Nanobody mutations against a DUF4145 domain-containing protein

The target is a DUF4145 domain-containing protein from Pseudomonadota.

Target sequence: MSLKPFDSLLEPDPRFADLYVIEQDVARRMTLRDHHAGIVDVGLKGAAPVEVQKAFDRARSIMLYAFFDYDLFVVGEIQAFGAFELALKFRLSGHGGDARGTLRNLVDRARKTGALPPMVEGSMLMADPVEALIALRNGLSHGSAEIHSPGMALKILAACADWIYLLFPSRPE

Starting nanobody sequence: EVQLVESGGGLVQAGESLRLSCAASGSISSLIGMGWYRQPPGKQREGVAAITFGDITDYAESVKGRFAISKANAKNTVYLQMNSLRPEDTAVYYCKVSDGPRVYWGQGTQVTVSS

Predicted starting complex, target first:
């Protein structure tokens, strides 16, 4: 597949033509407005630093424009994991977010400090929620040929949002 | 709240097969990891098999090649196909599901393999 031609840049990706929403028990074609609303629903809650919020919003923006180019969903997923990694850096070092290391190193340190839950003794790695998330991210980084649907991409975005919330929850009332 | 319903356990003879199912219901937003654990009589609970939303799998060495984990994402259901069962596979089998950072356990289903 070549680069999208200029004259079709603003046309929906053809893979969106078969997507529908149910409105008052009637199916209708999904629009950009519907797609936008679905992405708005997957936002950060809690008290993450502004830098983390901006990184997450870049992921949401990429997924929004994936309406025009379906292959951008995986790029948005990669950016969502980047926002989670940045959140770990801020949680481990405070201001500046300057903790260093690979995602694995950051996770291991966060477990030791209690910022992330410890692995349950005897756990299967892929049943541990943190390890499952890392494995998904590593699959993306190693060049998976798998094409992700909007539903799959939004679930990964939501998972990253939930983990960022765990690191930076809302203040108690 | 998430509720887990396990099914498919029972009594079988060595060499036979069983298929376990675990259906997750309730408020699920970011289902990422699913898996099966087992507790043999008088022993600690141990991991058996796990699968991510993206089909990355993990197996205990003792079941590799005999057990197969799969899922139906649209139904929030995870399956464990257990082939070539042995008496040492006798245990209560538990489903574990991760919804983001939240972890849920099923109540367990008994699998008994007679020689």
């Amino acid at each position: 597949m070549s680069l999208k031609p200029f004259d079709s840049l603003l046309e929906p990706d053809p893979r969106f033509a078969d997507l529908y929403v149910i409105e008052q028990d009637v199916a209708r074609r999904m629009t950009l407005r519907d797609h936008h609303a679905g992405i708005v629903d997957v936002g950060l809650k809690g008290a993450a630093p502004v830098e983390v919020q901006k990184a997450f919003d870049r992921a949401r923006s990429i997924m929004l424009y994936a309406f025009f180019d379906y292959d951008l969903f995986v790029v948005g997923e990669i950016q969502a994991f980047g926002a989670f990694e940045l959140a770990l850096k801020f949680r481990l070092s405070g201001h500046g977010g300057d903790a260093r290391g690979t995602l694995r190193n950051l996770v291991d340190r966060a477990r030791k400090t209690g910022a992330l839950p410890p692995m349950v003794e005897g756990s299967m790695l892929m049943a541990d929620p943190v390890e499952a998330l890392i494995a998904l991210r590593n699959g993306l980084s190693h060049g998976s040929a798998e094409i992700h649907s909007p539903g799959m991409a939004l679930k990964i975005l939501a998972a990253c949002a939930d983990w960022i919330y765990l690191l930076f929850p809302s203040r108690p009332e | 709240e998430v509720q887990l319903v396990e099914s498919g356990g029972g009594l079988v003879q060595a060499g036979e097969s069983l298929r376990l199912s675990c259906a997750a219901s309730g408020s699920i937003s970011s289902l990422i990891g699913m898996g099966w654990y087992r507790q043999p009589p008088g022993k600690q609970r141990e991991g058996v098999a796990a699968i991510t939303f993206g089909d990355i799998t993990d197996y205990a060495e003792s079941v590799k090649g005999r057990f197969a984990i799969s899922k139906a994402n649209a139904k929030n259901t995870v399956y464990l196909q257990m082939n070539s069962l042995r008496p040492e596979d006798t245990a209560v089998y538990y489903c574990k599901v991760s919804d983001g950072p939240r972890v849920y356990w099923g109540q367990g289903t008994q699998v008994t393999v007679s020689s």

All structures and outcomes here are computed predictions, not laboratory measurements.

Round 1. Mutating F to P at position 53, in the binder's CDR2, is predicted to be damaging. Neither this variant nor the starting design can be placed reliably on the target, so contacts cannot explain the result. The starting design remains the running best.

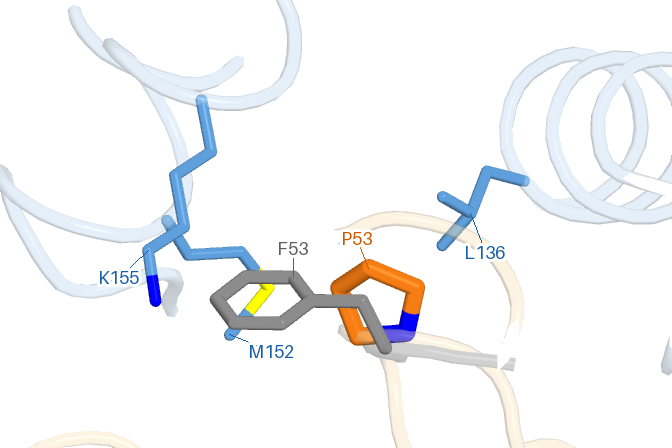
F to P at position 53 with target L136, M152 and K155, showing the old side chain in gray, the new one in orange and target residues in blue. In every panel, a dashed line is a polar contact in that particular model; a bond that most other predictions lack is treated as absent in the text.

Round 2. Changing D to Q at position 99, in CDR3, gives a far better predicted binder. The nanobody now takes up a well-defined pose, in which Q99 only grazes target D162. With so little direct contact, the benefit plausibly comes from removing a negative charge beside an acidic target residue. This design becomes the running best.

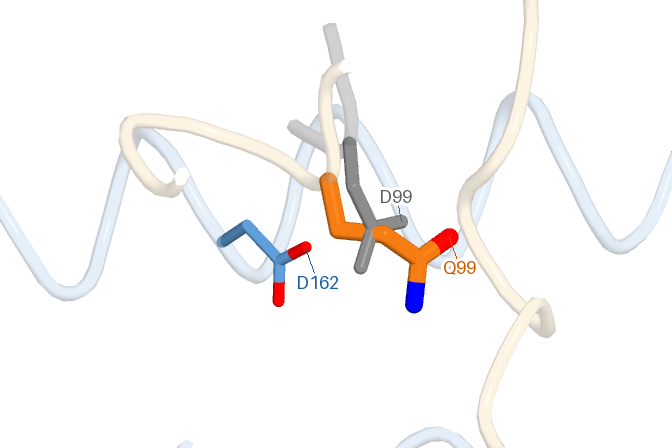
D to Q at position 99, with target D162.

Round 3. The mutation S to I at position 30, in CDR1, is predicted to be severely damaging. S30 rests against target A158 and A159 and hydrogen bonds to target D162. Isoleucine has no hydroxyl for that bond and lies against target K155 and I156 instead. The pose shifts: binder Y37 and A50 reach target S123 and M124, while binder I28 and I32 lose target K155 and binder T52 loses target L136. The site appears to suit a small polar side chain, and S30 stays.

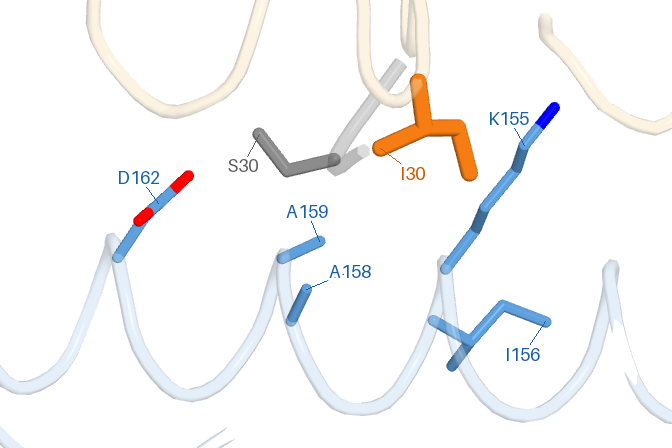
S to I at position 30, with target K155, I156, A158, A159 and D162.

Round 4. Combining I to V at position 28 in CDR1 with G to M at position 100 in CDR3 yields a much poorer predicted binder. V28 keeps the backbone hydrogen bond to target K155. G100 only brushes target P129, D162 and W163, whereas M100 packs against target P117, P129, V130, W163 and L166. Some other contacts form, but binder F53 leaves target L136 and I156, and binder D58 loses its bond to the backbone of target M126. The added packing may come at CDR2's expense, although neither mutation is tested alone. Both are dropped.

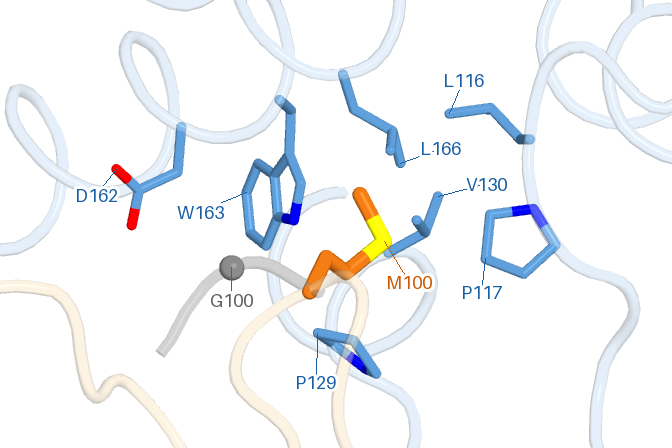
G to M at position 100, with target residues including P117, P129, V130, W163 and L166.

Round 5. A change of S to R at position 98, in CDR3, is predicted to be highly damaging. S98 sits against target P129, but with arginine there the nanobody has no reliable placement. A long, charged side chain may be hard to accommodate by this largely nonpolar patch, though there are no new contacts to confirm it. The running best is unchanged.

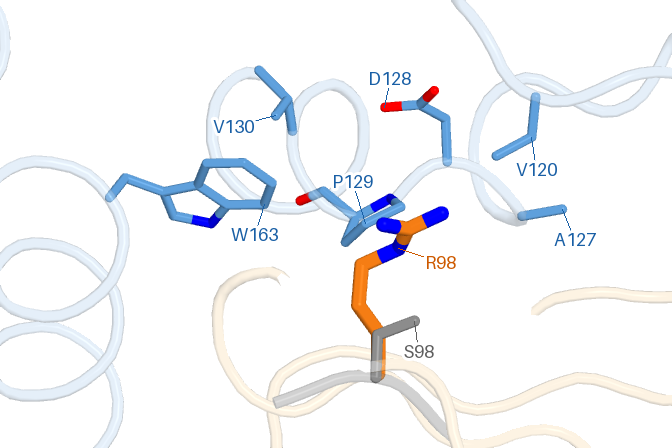
S to R at position 98, overlaid on the earlier design's pose, with target V120, A127, D128, P129, V130 and W163.

Round 6. Mutating G to V at position 33, in CDR1, is predicted to be advantageous. Glycine makes no consistent contact, while valine packs against target A127 and P129, probably filling unused space with a compact hydrophobic group. Binder T52 also gains target M126, and binder R102 forms a salt bridge with target D162. The gain comes despite binder I28 losing its bond to target K155 and binder I32 losing target L133 and K155. V33 joins Q99 in the running best.

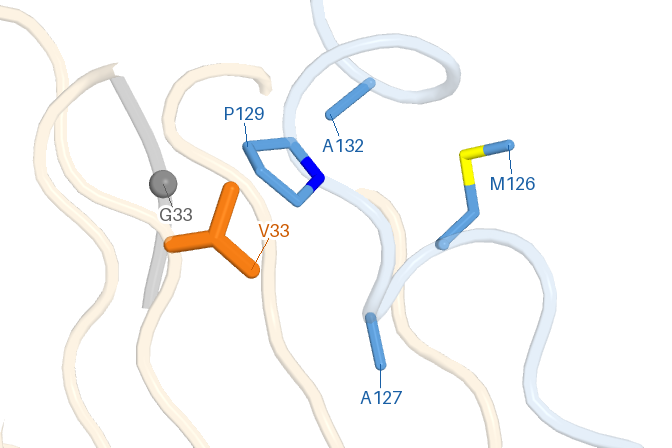
G to V at position 33, with target M126, A127, P129 and A132.

Round 7. The mutation S to Y at position 98 is predicted to be tolerated, with about no change. Tyrosine lies against target P129 as serine does, so size alone is unlikely to explain the result with arginine. The salt bridge from binder R102 to target D162 disappears at no evident net cost. The running best keeps S98.

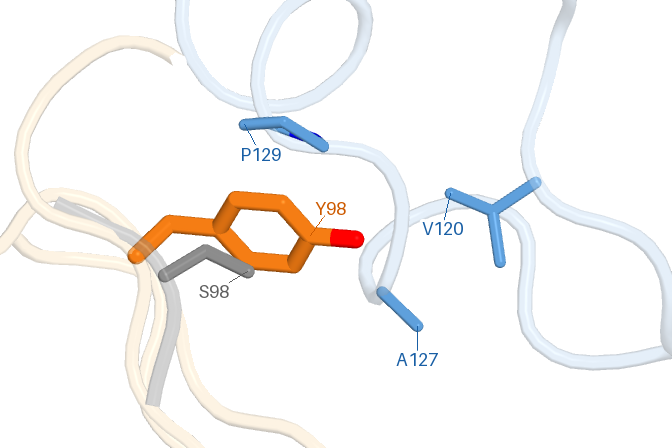
S to Y at position 98, with target V120, A127 and P129.

Round 8. Changing L to N at position 31, in CDR1, gives a comparable predicted binder. Leucine's packing against target M152, K155, I156 and A159 gives way to a hydrogen bond from asparagine to target K155. Binder I28 regains its backbone bond to that lysine, and binder I32 and I56 pick up target L133 and A135, respectively. Meanwhile binder V33 loses target A127 and binder F53 loses target L136. The gains and losses seem to cancel, and L31 is retained.

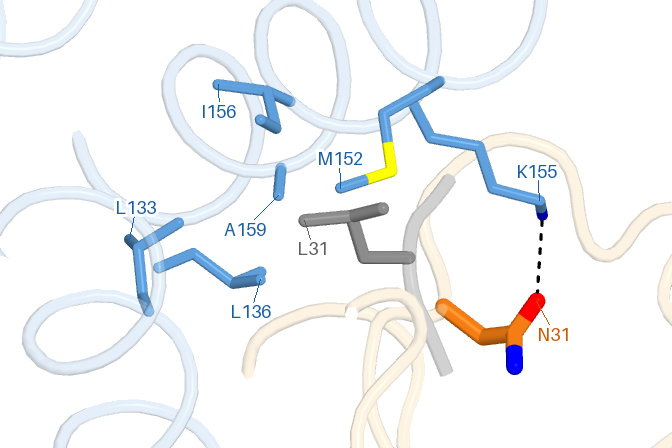
L to N at position 31, with target L133, L136, M152, K155, I156 and A159.

Round 9. Together, F to L at position 53 and S to Y at position 98 make a better predicted binder. F53 contacts target A132, L133, L136 and M152, whereas L53 keeps the last two and exchanges the others for target K155 and I156. Y98 again rests on target P129, and the binder's R102 salt bridge is again lost. Since Y98 alone is neutral on the same background, the gain probably comes from leucine, whose branched side chain may fit this helical surface better than a flat ring. Both mutations enter the running best.

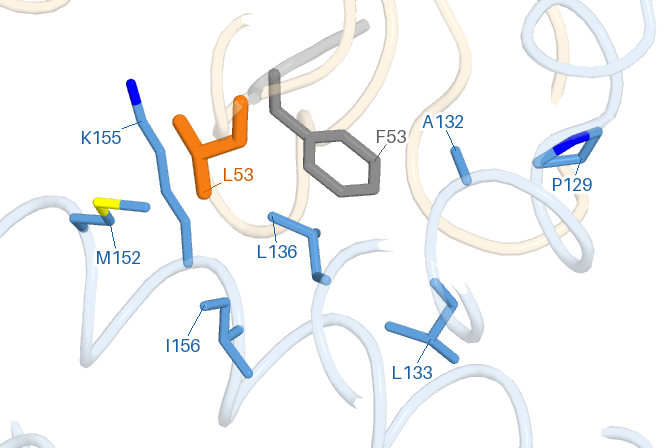
F to L at position 53, with target residues including A132, L133, L136, M152, K155 and I156.

Round 10. A change of P to D at position 101, in CDR3, is predicted to be tolerated, leaving the design about level. Proline packs against target D162, W163 and L166, of which aspartate keeps only W163. A new hydrogen bond from the backbone of binder G100 to target D162 may offset the lost packing. The running best retains P101.

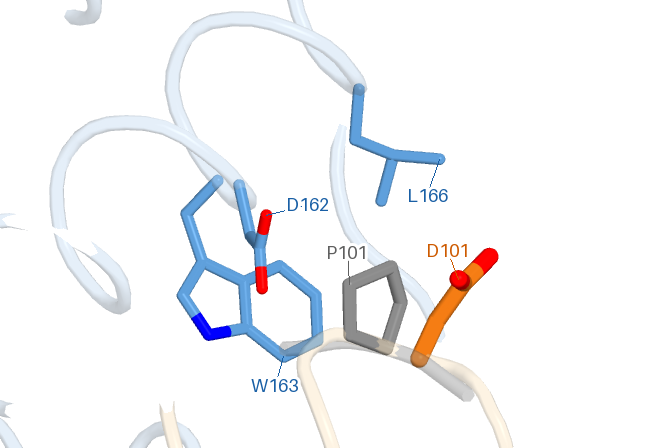
P to D at position 101, with target D162, W163 and L166.

Round 11. Pairing D to N at position 58 in CDR2 with G to S at position 100 is predicted to be severely damaging. N58 preserves the aspartate's packing against target M124 and M126 and its hydrogen bonds to the backbone of target L125 and M126. S100 presses on target D162, which glycine only skims, and target W163 trades binder P101 for binder Y98. These modest differences do not explain so large a loss. Either the charge at 58 or glycine's backbone freedom at 100 could matter, and neither mutation is kept.

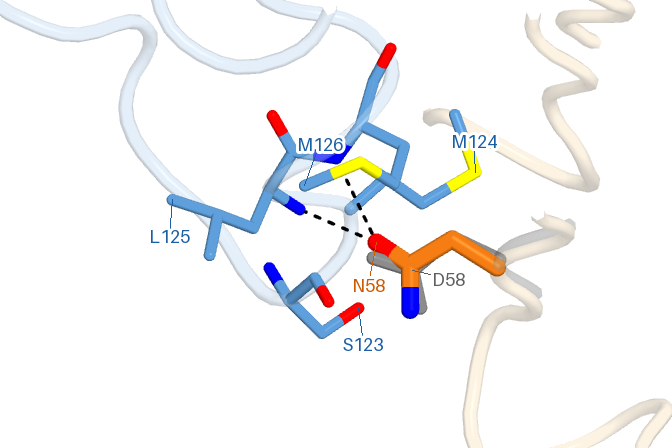
D to N at position 58, with target S123, M124, L125 and M126.

Round 12. The variant with I to A at position 32 in CDR1 and L to F at position 53 is a far poorer predicted binder. I32 covers a hydrophobic patch of target A132, L133, L136 and A159, while the shorter alanine makes no lasting contact. F53 holds only target M152, giving up L136, K155 and I156. New packing by binder L31 on target K155, I156 and A159 does not compensate. The drop exceeds what undoing round 9 would suggest, so shortening I32 probably contributes. The running best stands.

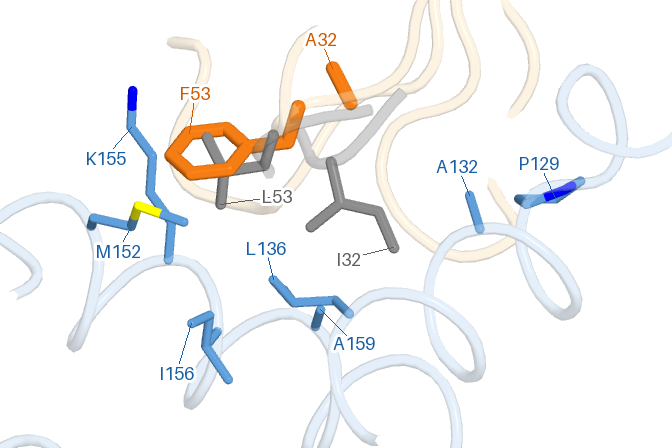
L to F at position 53 and I to A at position 32, with target residues including A132, L136, M152, I156 and A159.

Round 13. Mutating L to S at position 53 along with Q to D at position 99 is predicted to be damaging. Small, polar serine keeps only target M152 from leucine's contacts. D99 puts a negative charge near target D162, where glutamine is neutral. Both changes could hurt, and their shares cannot be separated. Binder S30 gains a bond to the backbone of target A158 and the binder's R102 salt bridge returns, evidently not enough to compensate. L53 and Q99 stay.

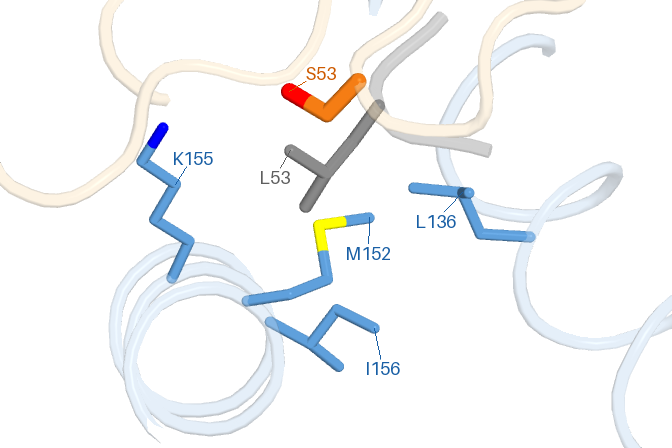
L to S at position 53, with target L136, M152, K155 and I156.

Round 14. Introducing S to M at position 30 and Y to L at position 98 produces a much poorer predicted binder. M30 still touches target A158 but loses A159 and the hydrogen bond to D162. L98 keeps target P129 and adds M126. Binder V33 and A50 also move onto target M126, leaving P129 and A127, while binder T52 slides from target M126 to L125. The lost serine bond echoes round 3, but L98 may share the responsibility. Neither mutation is carried forward.

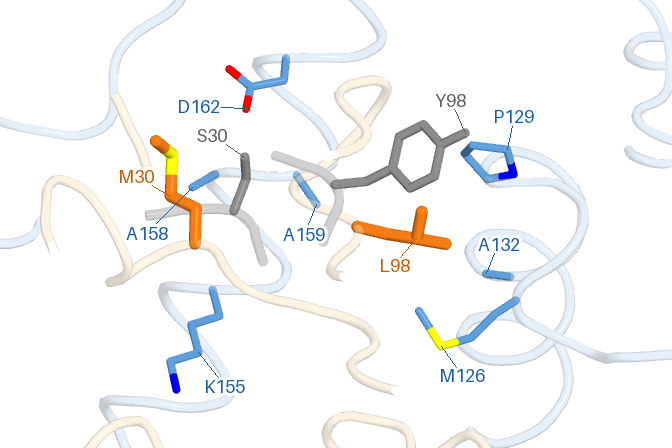
S to M at position 30 and Y to L at position 98, with target residues including M126, P129, A158, A159 and D162.

Round 15. The mutation G to L at position 54, in CDR2, is predicted to be damaging. Glycine lightly touches target L136 and M152, whereas leucine packs against target L136 and H148. Binder I28 gains a backbone bond to target K155, and binder A50 reaches target M126. However, binder D55 now lies near target E146, and repulsion between these acids may outweigh the added contacts. G54 is retained.

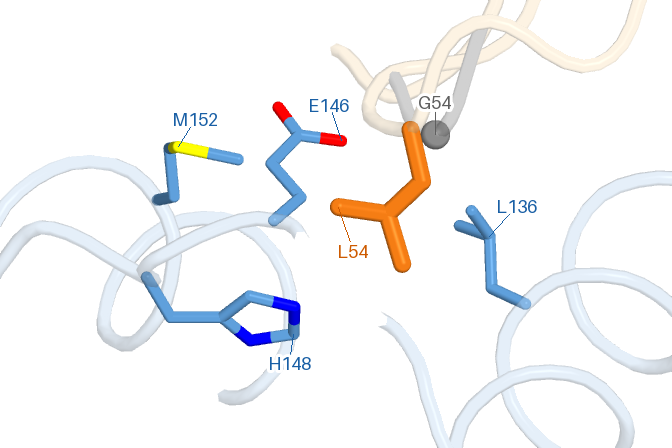
G to L at position 54, with target L136, E146, H148 and M152.

The best design overall is that of round 9, carrying G to V at position 33, F to L at position 53, S to Y at position 98 and D to Q at position 99. It is a far better predicted binder than the starting nanobody, and its interface is modelled with confidence.

Final sequence: EVQLVESGGGLVQAGESLRLSCAASGSISSLIVMGWYRQPPGKQREGVAAITLGDITDYAESVKGRFAISKANAKNTVYLQMNSLRPEDTAVYYCKVYQGPRVYWGQGTQVTVSS

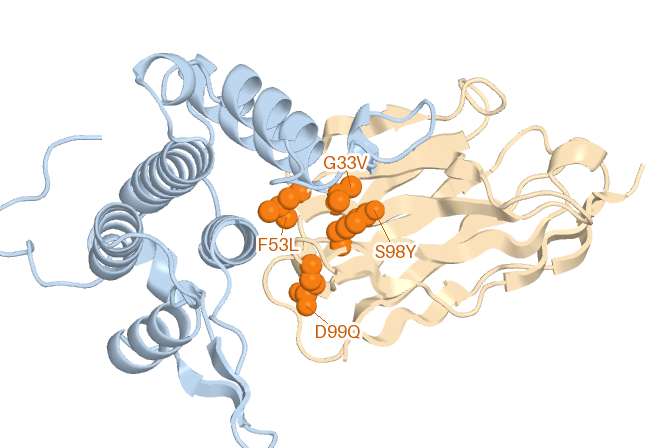
The whole final complex, with the target in pale blue, the binder in pale orange and side chains that differ from the start as orange spheres.

The predictions favor a binder that covers this mostly helical, nonpolar site with aliphatic side chains. Binder I32 lies on target A132, L133, L136 and A159, binder V33 on target P129 and A132, and binder L53 on target L136, M152, K155 and I156. Binder A50, T52 and I56 extend the packing toward target M126, A127 and A135. Polar residues complete the interface: a small serine at 30 bonds to target D162, an aspartate at 58 bonds to the backbone of target L125 and M126, and framework N76, never mutated here, bonds to target K155. Position 99 does better with neutral glutamine than with aspartate. There is more latitude at 31 (L or N), 98 (S or Y) and 101 (P or D).

The predictions disfavor an acid at 99, a bulky hydrophobic residue at 30, arginine at 98, proline at 53 and leucine at 54. Paired mutations also argue, less directly, against shrinking I32 or L53 and against replacing G100. Added packing or a new salt bridge does not by itself make a better predicted binder, particularly when it displaces existing contacts or comes with like charges drawn together.